User: How can an antibody grip a helical surface where exposed leucines lie among charges of both signs? The target is an HPt domain-containing protein from a Saprospiraceae bacterium, and the binder is an Fv.

Target: MEILIDLKLIREIVFRDDQLLKEMLDEWIQDSDLKMNAILEMVKANHTERLFNKIHELKTNFSMIHCPQGIQSCEQIIGFIERQDALDTLELNQLKLILSNVKKQLLNQIEHIK

Starting Fv: VH: EVQLQESGPSLVKPSQTLSLTCSVTGDSFTGDYWSWIRKFPGNKLEYMGYIDSDGDTDYHPSLKSRISITRDTSKNQYYLQLNSVTTEDTATYYCASYKNDVWGAGTTVTVSS VL: DIVLTQSPATLSVTPGDSVSLSCRASQSVDFELHWYQQKSHESPRLLIKYTSRSVSGIPSRFSGSGSGTDFTLSINSVETEDFGMYFCQQNFFVPFTFGGGTKLEIK

Advisor: It has to cover nonpolar patches without stranding charged groups away from water or a partner. The structures and binding outcomes here are computed predictions, not measurements. Numbering is sequential along each chain.

User: Does changing light-chain Tyr50 to Ser, in CDR-L2, enhance binding?

Advisor: No, it reduces predicted binding. The tyrosine rests against target Leu107, and serine is probably too short and polar to replace it. The mutant has no reliable docking position.

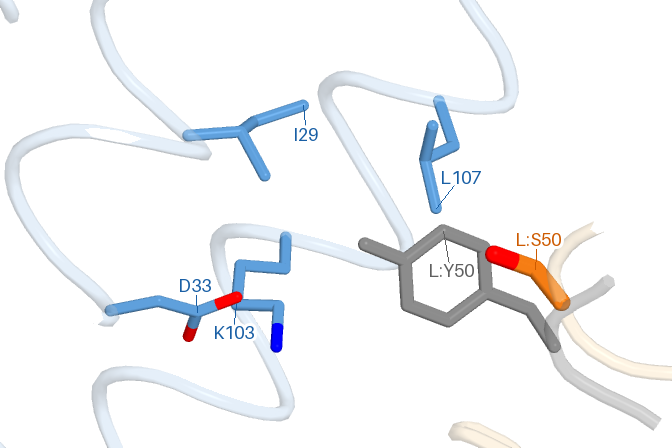
Light-chain Tyr50 to Ser near target Ile29 and Leu107, with the old side chain gray, the new one orange and target residues blue. Here and below, any dashes link polar atoms that lie close in one sampled model; the text goes by what most predictions agree on, which may be fewer bonds.

User: Does light-chain Tyr50 to Gly undermine what the starting design does well?

Advisor: Yes, it is predicted to. Glycine removes the ring covering target Leu107 and may loosen the loop, though the mutant's placement is too uncertain to read contacts from.

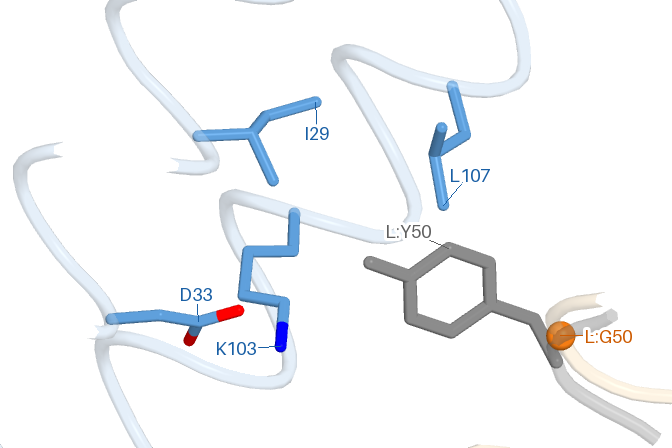
Light-chain Tyr50 to Gly near target Ile29 and Leu107.

User: Does light-chain Glu32 to His, in CDR-L1, leave affinity intact?

Advisor: No, predicted affinity drops sharply. The glutamate forms a salt bridge with target Lys103, which apparently outweighs repulsion from nearby target Asp33. Histidine cannot supply that negative charge, and no dependable binding arrangement emerges.

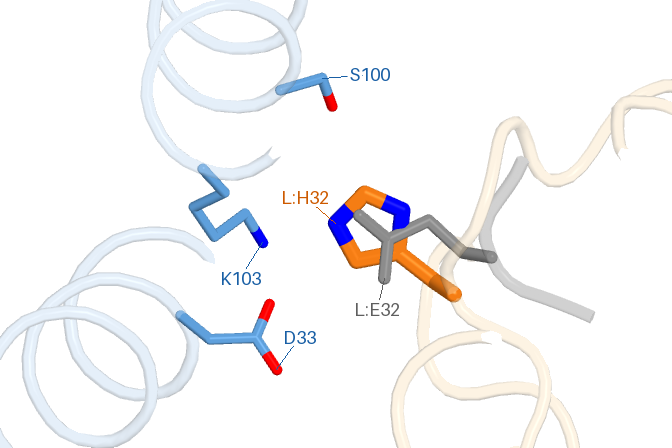
Light-chain Glu32 to His near target Asp33 and Lys103.

User: Does the light-chain Phe31 to Leu mutant bind better?

Advisor: No, modelled binding is far weaker. This CDR-L1 ring lies against target Ser100, Lys103, Lys104 and Leu107. Lysine stems are nonpolar, and a broad ring probably covers them better than leucine does, although the mutant cannot be placed with confidence.

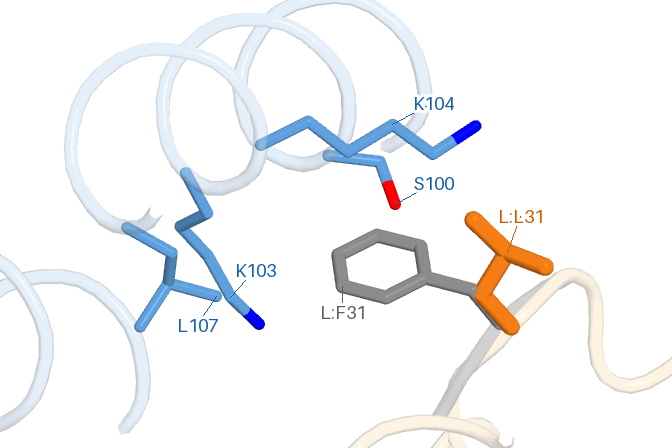
Light-chain Phe31 to Leu, laid onto the earlier design's pose, near target Lys103, Lys104 and Leu107.

User: Does light-chain Arg53 to Tyr, in CDR-L2, undermine the interface?

Advisor: No, it builds on it, with a large predicted gain, and becomes the running best. Tyrosine keeps arginine's contact with target Leu107 and hydrogen bond to Asn108, while trading the salt bridge with target Glu111 for packing. Light-chain Ser54 gains a hydrogen bond to that glutamate, and light-chain Tyr50 reaches target Ile29, suggesting that the whole loop seats better.

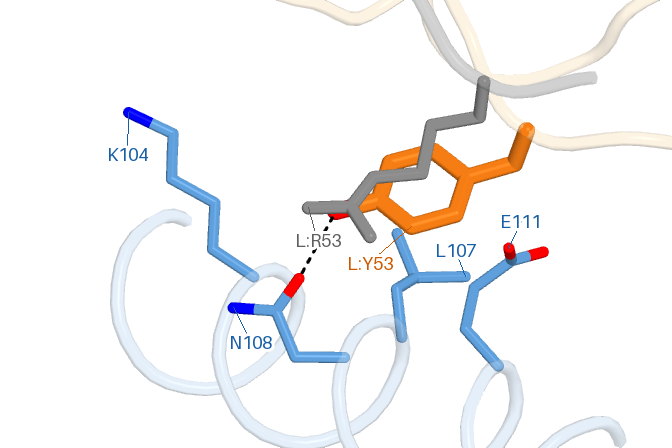
Light-chain Arg53 to Tyr near target Leu107, Asn108 and Glu111.

User: Does light-chain Phe92 to Trp, in CDR-L3, leave affinity as it is?

Advisor: No, predicted affinity actually increases, and the change joins the running best. The backbone hydrogen bond and packing with target Lys96 persist, while the larger ring also reaches target Leu97 and Ser100, plausibly burying more surface.

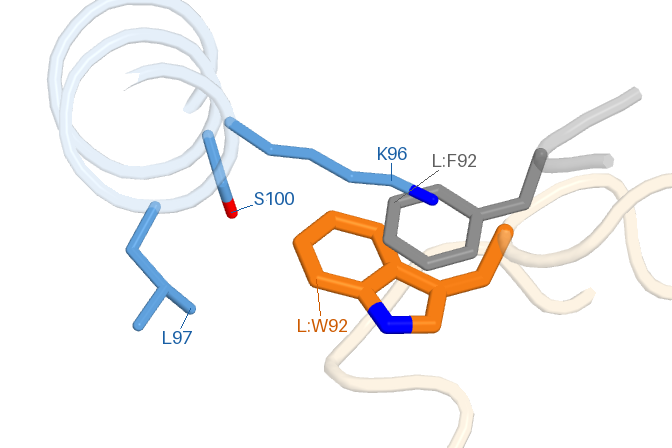
Light-chain Phe92 to Trp near target Lys96, Leu97 and Ser100.

User: Does heavy-chain Tyr98 to Phe, in CDR-H3, enhance binding?

Advisor: No, predicted binding is essentially unaltered, so tyrosine stays. It leans on target Gln30, which phenylalanine only grazes. The hydroxyl seems to matter little here.

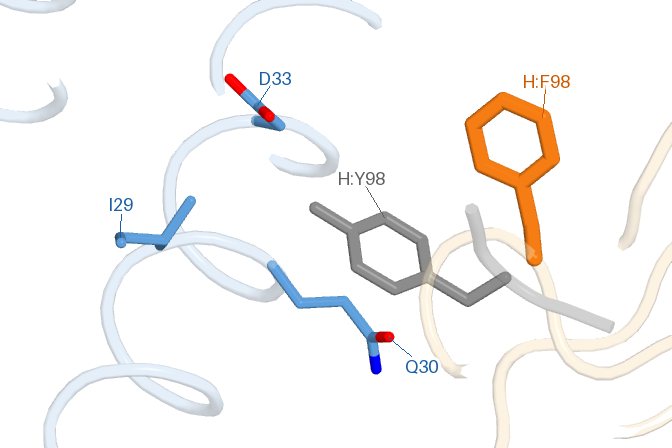
Heavy-chain Tyr98 to Phe near target Gln30 and Asp33.

User: Does heavy-chain Asp56 to Asn, in CDR-H2, undermine the running best?

Advisor: Yes, computed binding weakens. Aspartate forms salt bridges with target Arg50 and Lys54, whereas asparagine keeps only a hydrogen bond to the arginine. Since the shapes are similar, the lost charge is the likely cause.

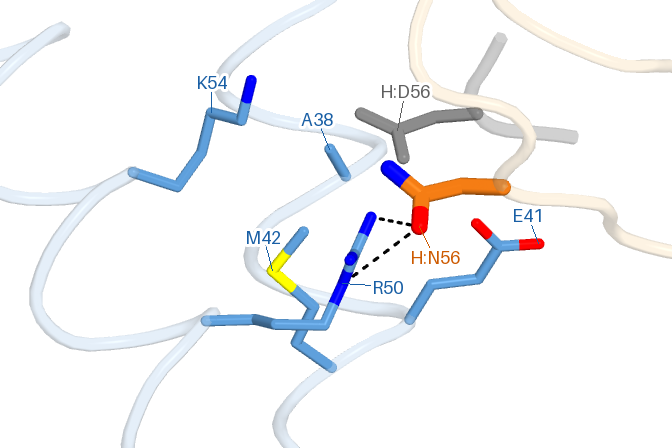
Heavy-chain Asp56 to Asn near target Arg50 and Lys54.

User: Does affinity survive light-chain Trp92 to Lys?

Advisor: No, it is predicted to fall steeply. Tryptophan's contacts with target Lys96, Leu97 and Ser100 vanish, and the new lysine finds no lasting partner, perhaps being repelled by target Lys96. Light-chain Ser54 also loses its hydrogen bond to target Glu111.

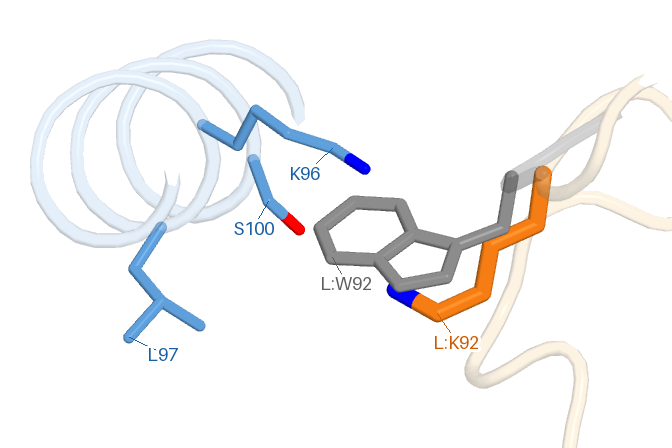
Light-chain Trp92 to Lys near target Lys96, Leu97 and Ser100.

User: Does light-chain Tyr50 to Trp strengthen binding?

Advisor: No, it greatly reduces predicted binding. Tryptophan touches target Ile29 as well as Leu107, but hydrogen bonds from light-chain Tyr53 and Ser54 to target Asn108 and Glu111 disappear. So does the salt bridge from heavy-chain Asp56 to target Lys54. The extra bulk may shift the whole Fv.

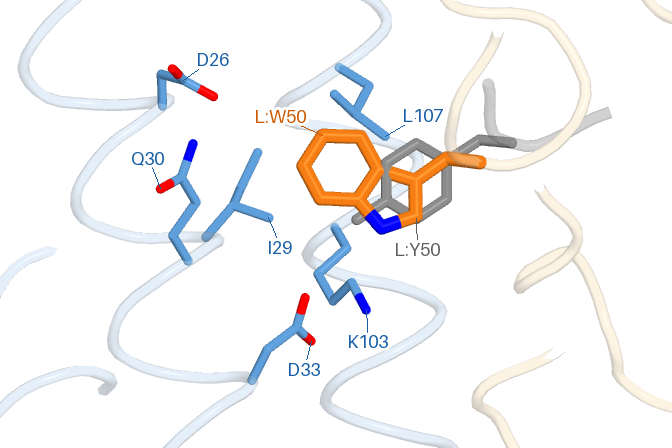
Light-chain Tyr50 to Trp near target Ile29 and Leu107.

User: Does heavy-chain Asp56 to Tyr set the running best back?

Advisor: Yes, predicted binding declines. The ring lies against target Glu41, Met42 and Arg50, but that packing apparently cannot repay the lost salt bridges to target Arg50 and Lys54.

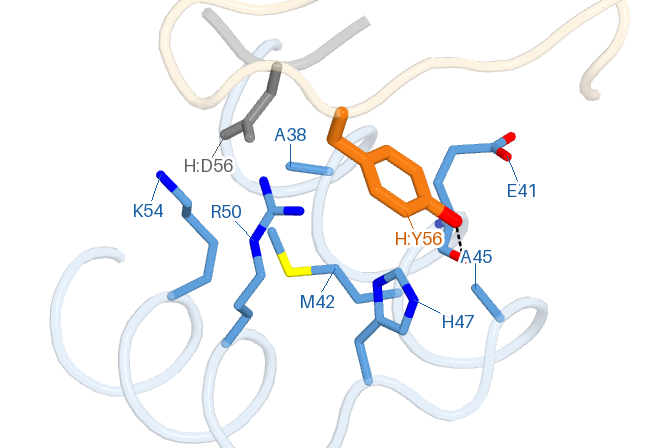
Heavy-chain Asp56 to Tyr near target Glu41, Met42, Arg50 and Lys54.

User: Does heavy-chain Asp56 to Gly leave affinity intact?

Advisor: No, expected affinity drops. Glycine gives up the salt bridges and merely brushes target Arg50. Neutral replacements of very different sizes all fall short, which points to a need for negative charge.

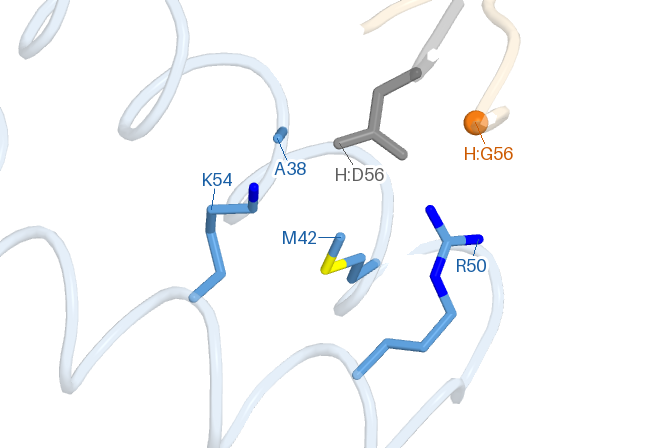
Heavy-chain Asp56 to Gly near target Arg50 and Lys54.

User: Does the heavy-chain Tyr98 to Ile mutant improve binding?

Advisor: No, modelled binding is reduced. Contact moves from target Gln30 to Leu34. Since phenylalanine is tolerated, a flat ring probably fits this spot better than a branched side chain.

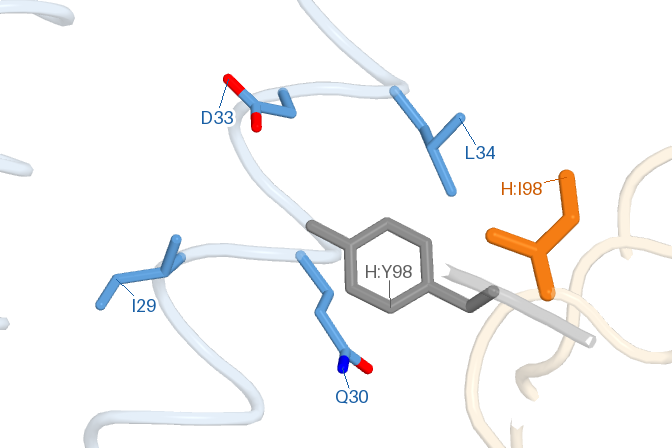
Heavy-chain Tyr98 to Ile near target Gln30 and Leu34.

User: Does heavy-chain Asp32 to Lys, in CDR-H1, undermine the running best?

Advisor: No, it keeps pace in the predictions, but is not adopted. Neither side chain holds a contact with the target, which may explain why charge reversal is tolerated. Heavy-chain Asp58 stops touching target Glu41 at no evident cost.

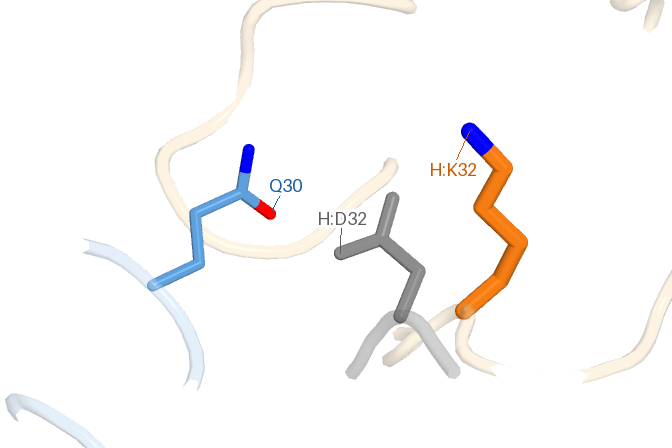
Heavy-chain Asp32 to Lys near target Gln30.

User: Does light-chain Asp30 to Gly, in CDR-L1, preserve affinity?

Advisor: Yes, predicted affinity is about the same, and aspartate stays. Glycine loses a hydrogen bond to target Ser100 and a salt bridge with target Lys104, so the contacts do not explain this tolerance.

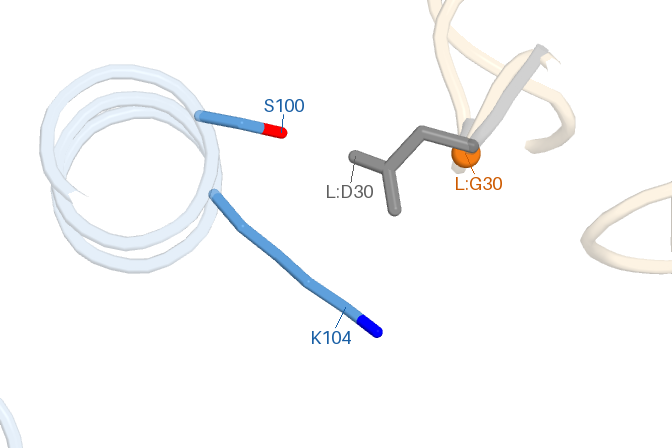
Light-chain Asp30 to Gly near target Ser100 and Lys104.

User: Does heavy-chain Gly31 to Arg, in CDR-H1, enhance binding?

Advisor: No, computed binding hardly moves, and the running best stands. Glycine has no stable target contact, and arginine only skims target Glu27, probably too loosely for the opposite charges to help.

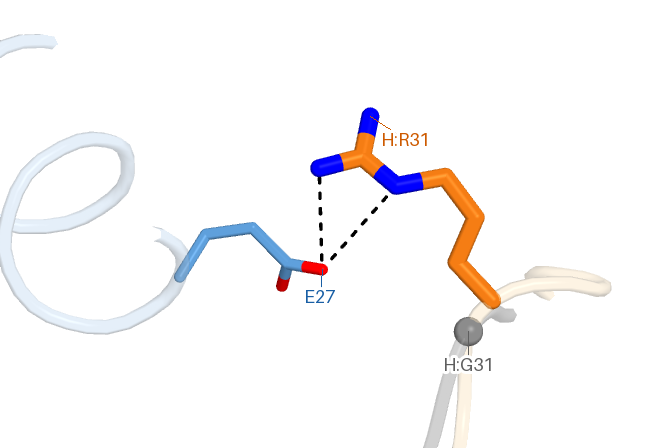
Heavy-chain Gly31 to Arg near target Glu27.

User: Does heavy-chain Tyr33 to Ala, in CDR-H1, undermine what already works?

Advisor: No, it improves predicted binding and becomes the running best. Alanine still meets target Leu34, as tyrosine does, while heavy-chain Asp58 loses its packing against target Glu41. These contacts do not account for the gain, though a smaller side chain may let neighbouring loops settle closer.

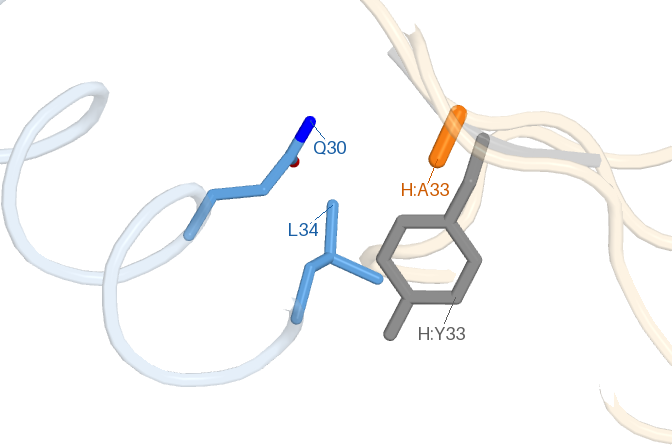
Heavy-chain Tyr33 to Ala near target Gln30 and Leu34.

User: With that alanine in place, does heavy-chain Tyr98 to Phe leave affinity intact?

Advisor: Yes, predicted affinity holds about level, so tyrosine is retained. It now lies against target Gln30 and Leu34 and forms a hydrogen bond to target Asn37. Phenylalanine keeps the packing without the bond, again suggesting that the ring matters most.

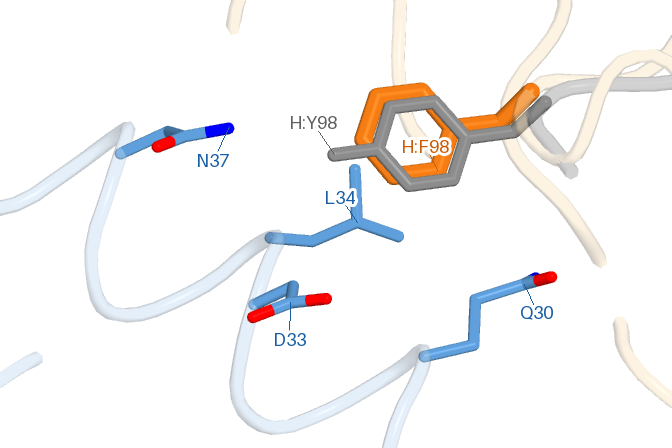
Heavy-chain Tyr98 to Phe near target Gln30, Leu34 and Asn37.

User: Which design is best overall?

Advisor: The one combining light-chain Arg53 to Tyr, light-chain Phe92 to Trp and heavy-chain Tyr33 to Ala. It is predicted to bind far better than the start, with a confidently modelled interface.

Final Fv: VH: EVQLQESGPSLVKPSQTLSLTCSVTGDSFTGDAWSWIRKFPGNKLEYMGYIDSDGDTDYHPSLKSRISITRDTSKNQYYLQLNSVTTEDTATYYCASYKNDVWGAGTTVTVSS VL: DIVLTQSPATLSVTPGDSVSLSCRASQSVDFELHWYQQKSHESPRLLIKYTSYSVSGIPSRFSGSGSGTDFTLSINSVETEDFGMYFCQQNWFVPFTFGGGTKLEIK

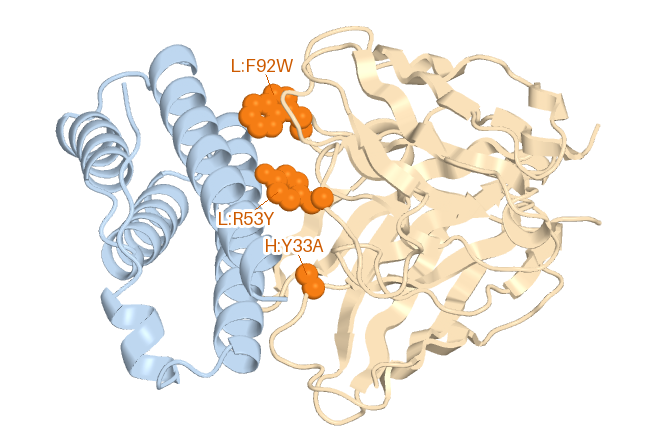
The final complex, with the target pale blue, the binder pale orange and side chains that differ from the start as orange spheres.

User: What does this target want from a binder?

Advisor: The predictions favor light-chain aromatic rings along the target's helical stretch from Lys96 to Glu111. Light-chain Trp92 covers one end, while light-chain Phe31, Tyr50 and Tyr53 gather around target Leu107. They also favor two well-placed acids: light-chain Glu32 facing target Lys103, and heavy-chain Asp56 facing target Arg50 and Lys54. Around target Gln30 and Leu34, they prefer a small alanine at heavy-chain position 33 and a ring at heavy-chain position 98.

The changes to avoid are neutralizing those acids or replacing the rings at light-chain positions 31 and 92 with leucine and lysine, respectively. Size needs care at light-chain position 50, where both smaller and larger replacements for tyrosine weaken predicted binding. Salt bridges are best judged individually, since those from light-chain Asp30 and Arg53 appear dispensable.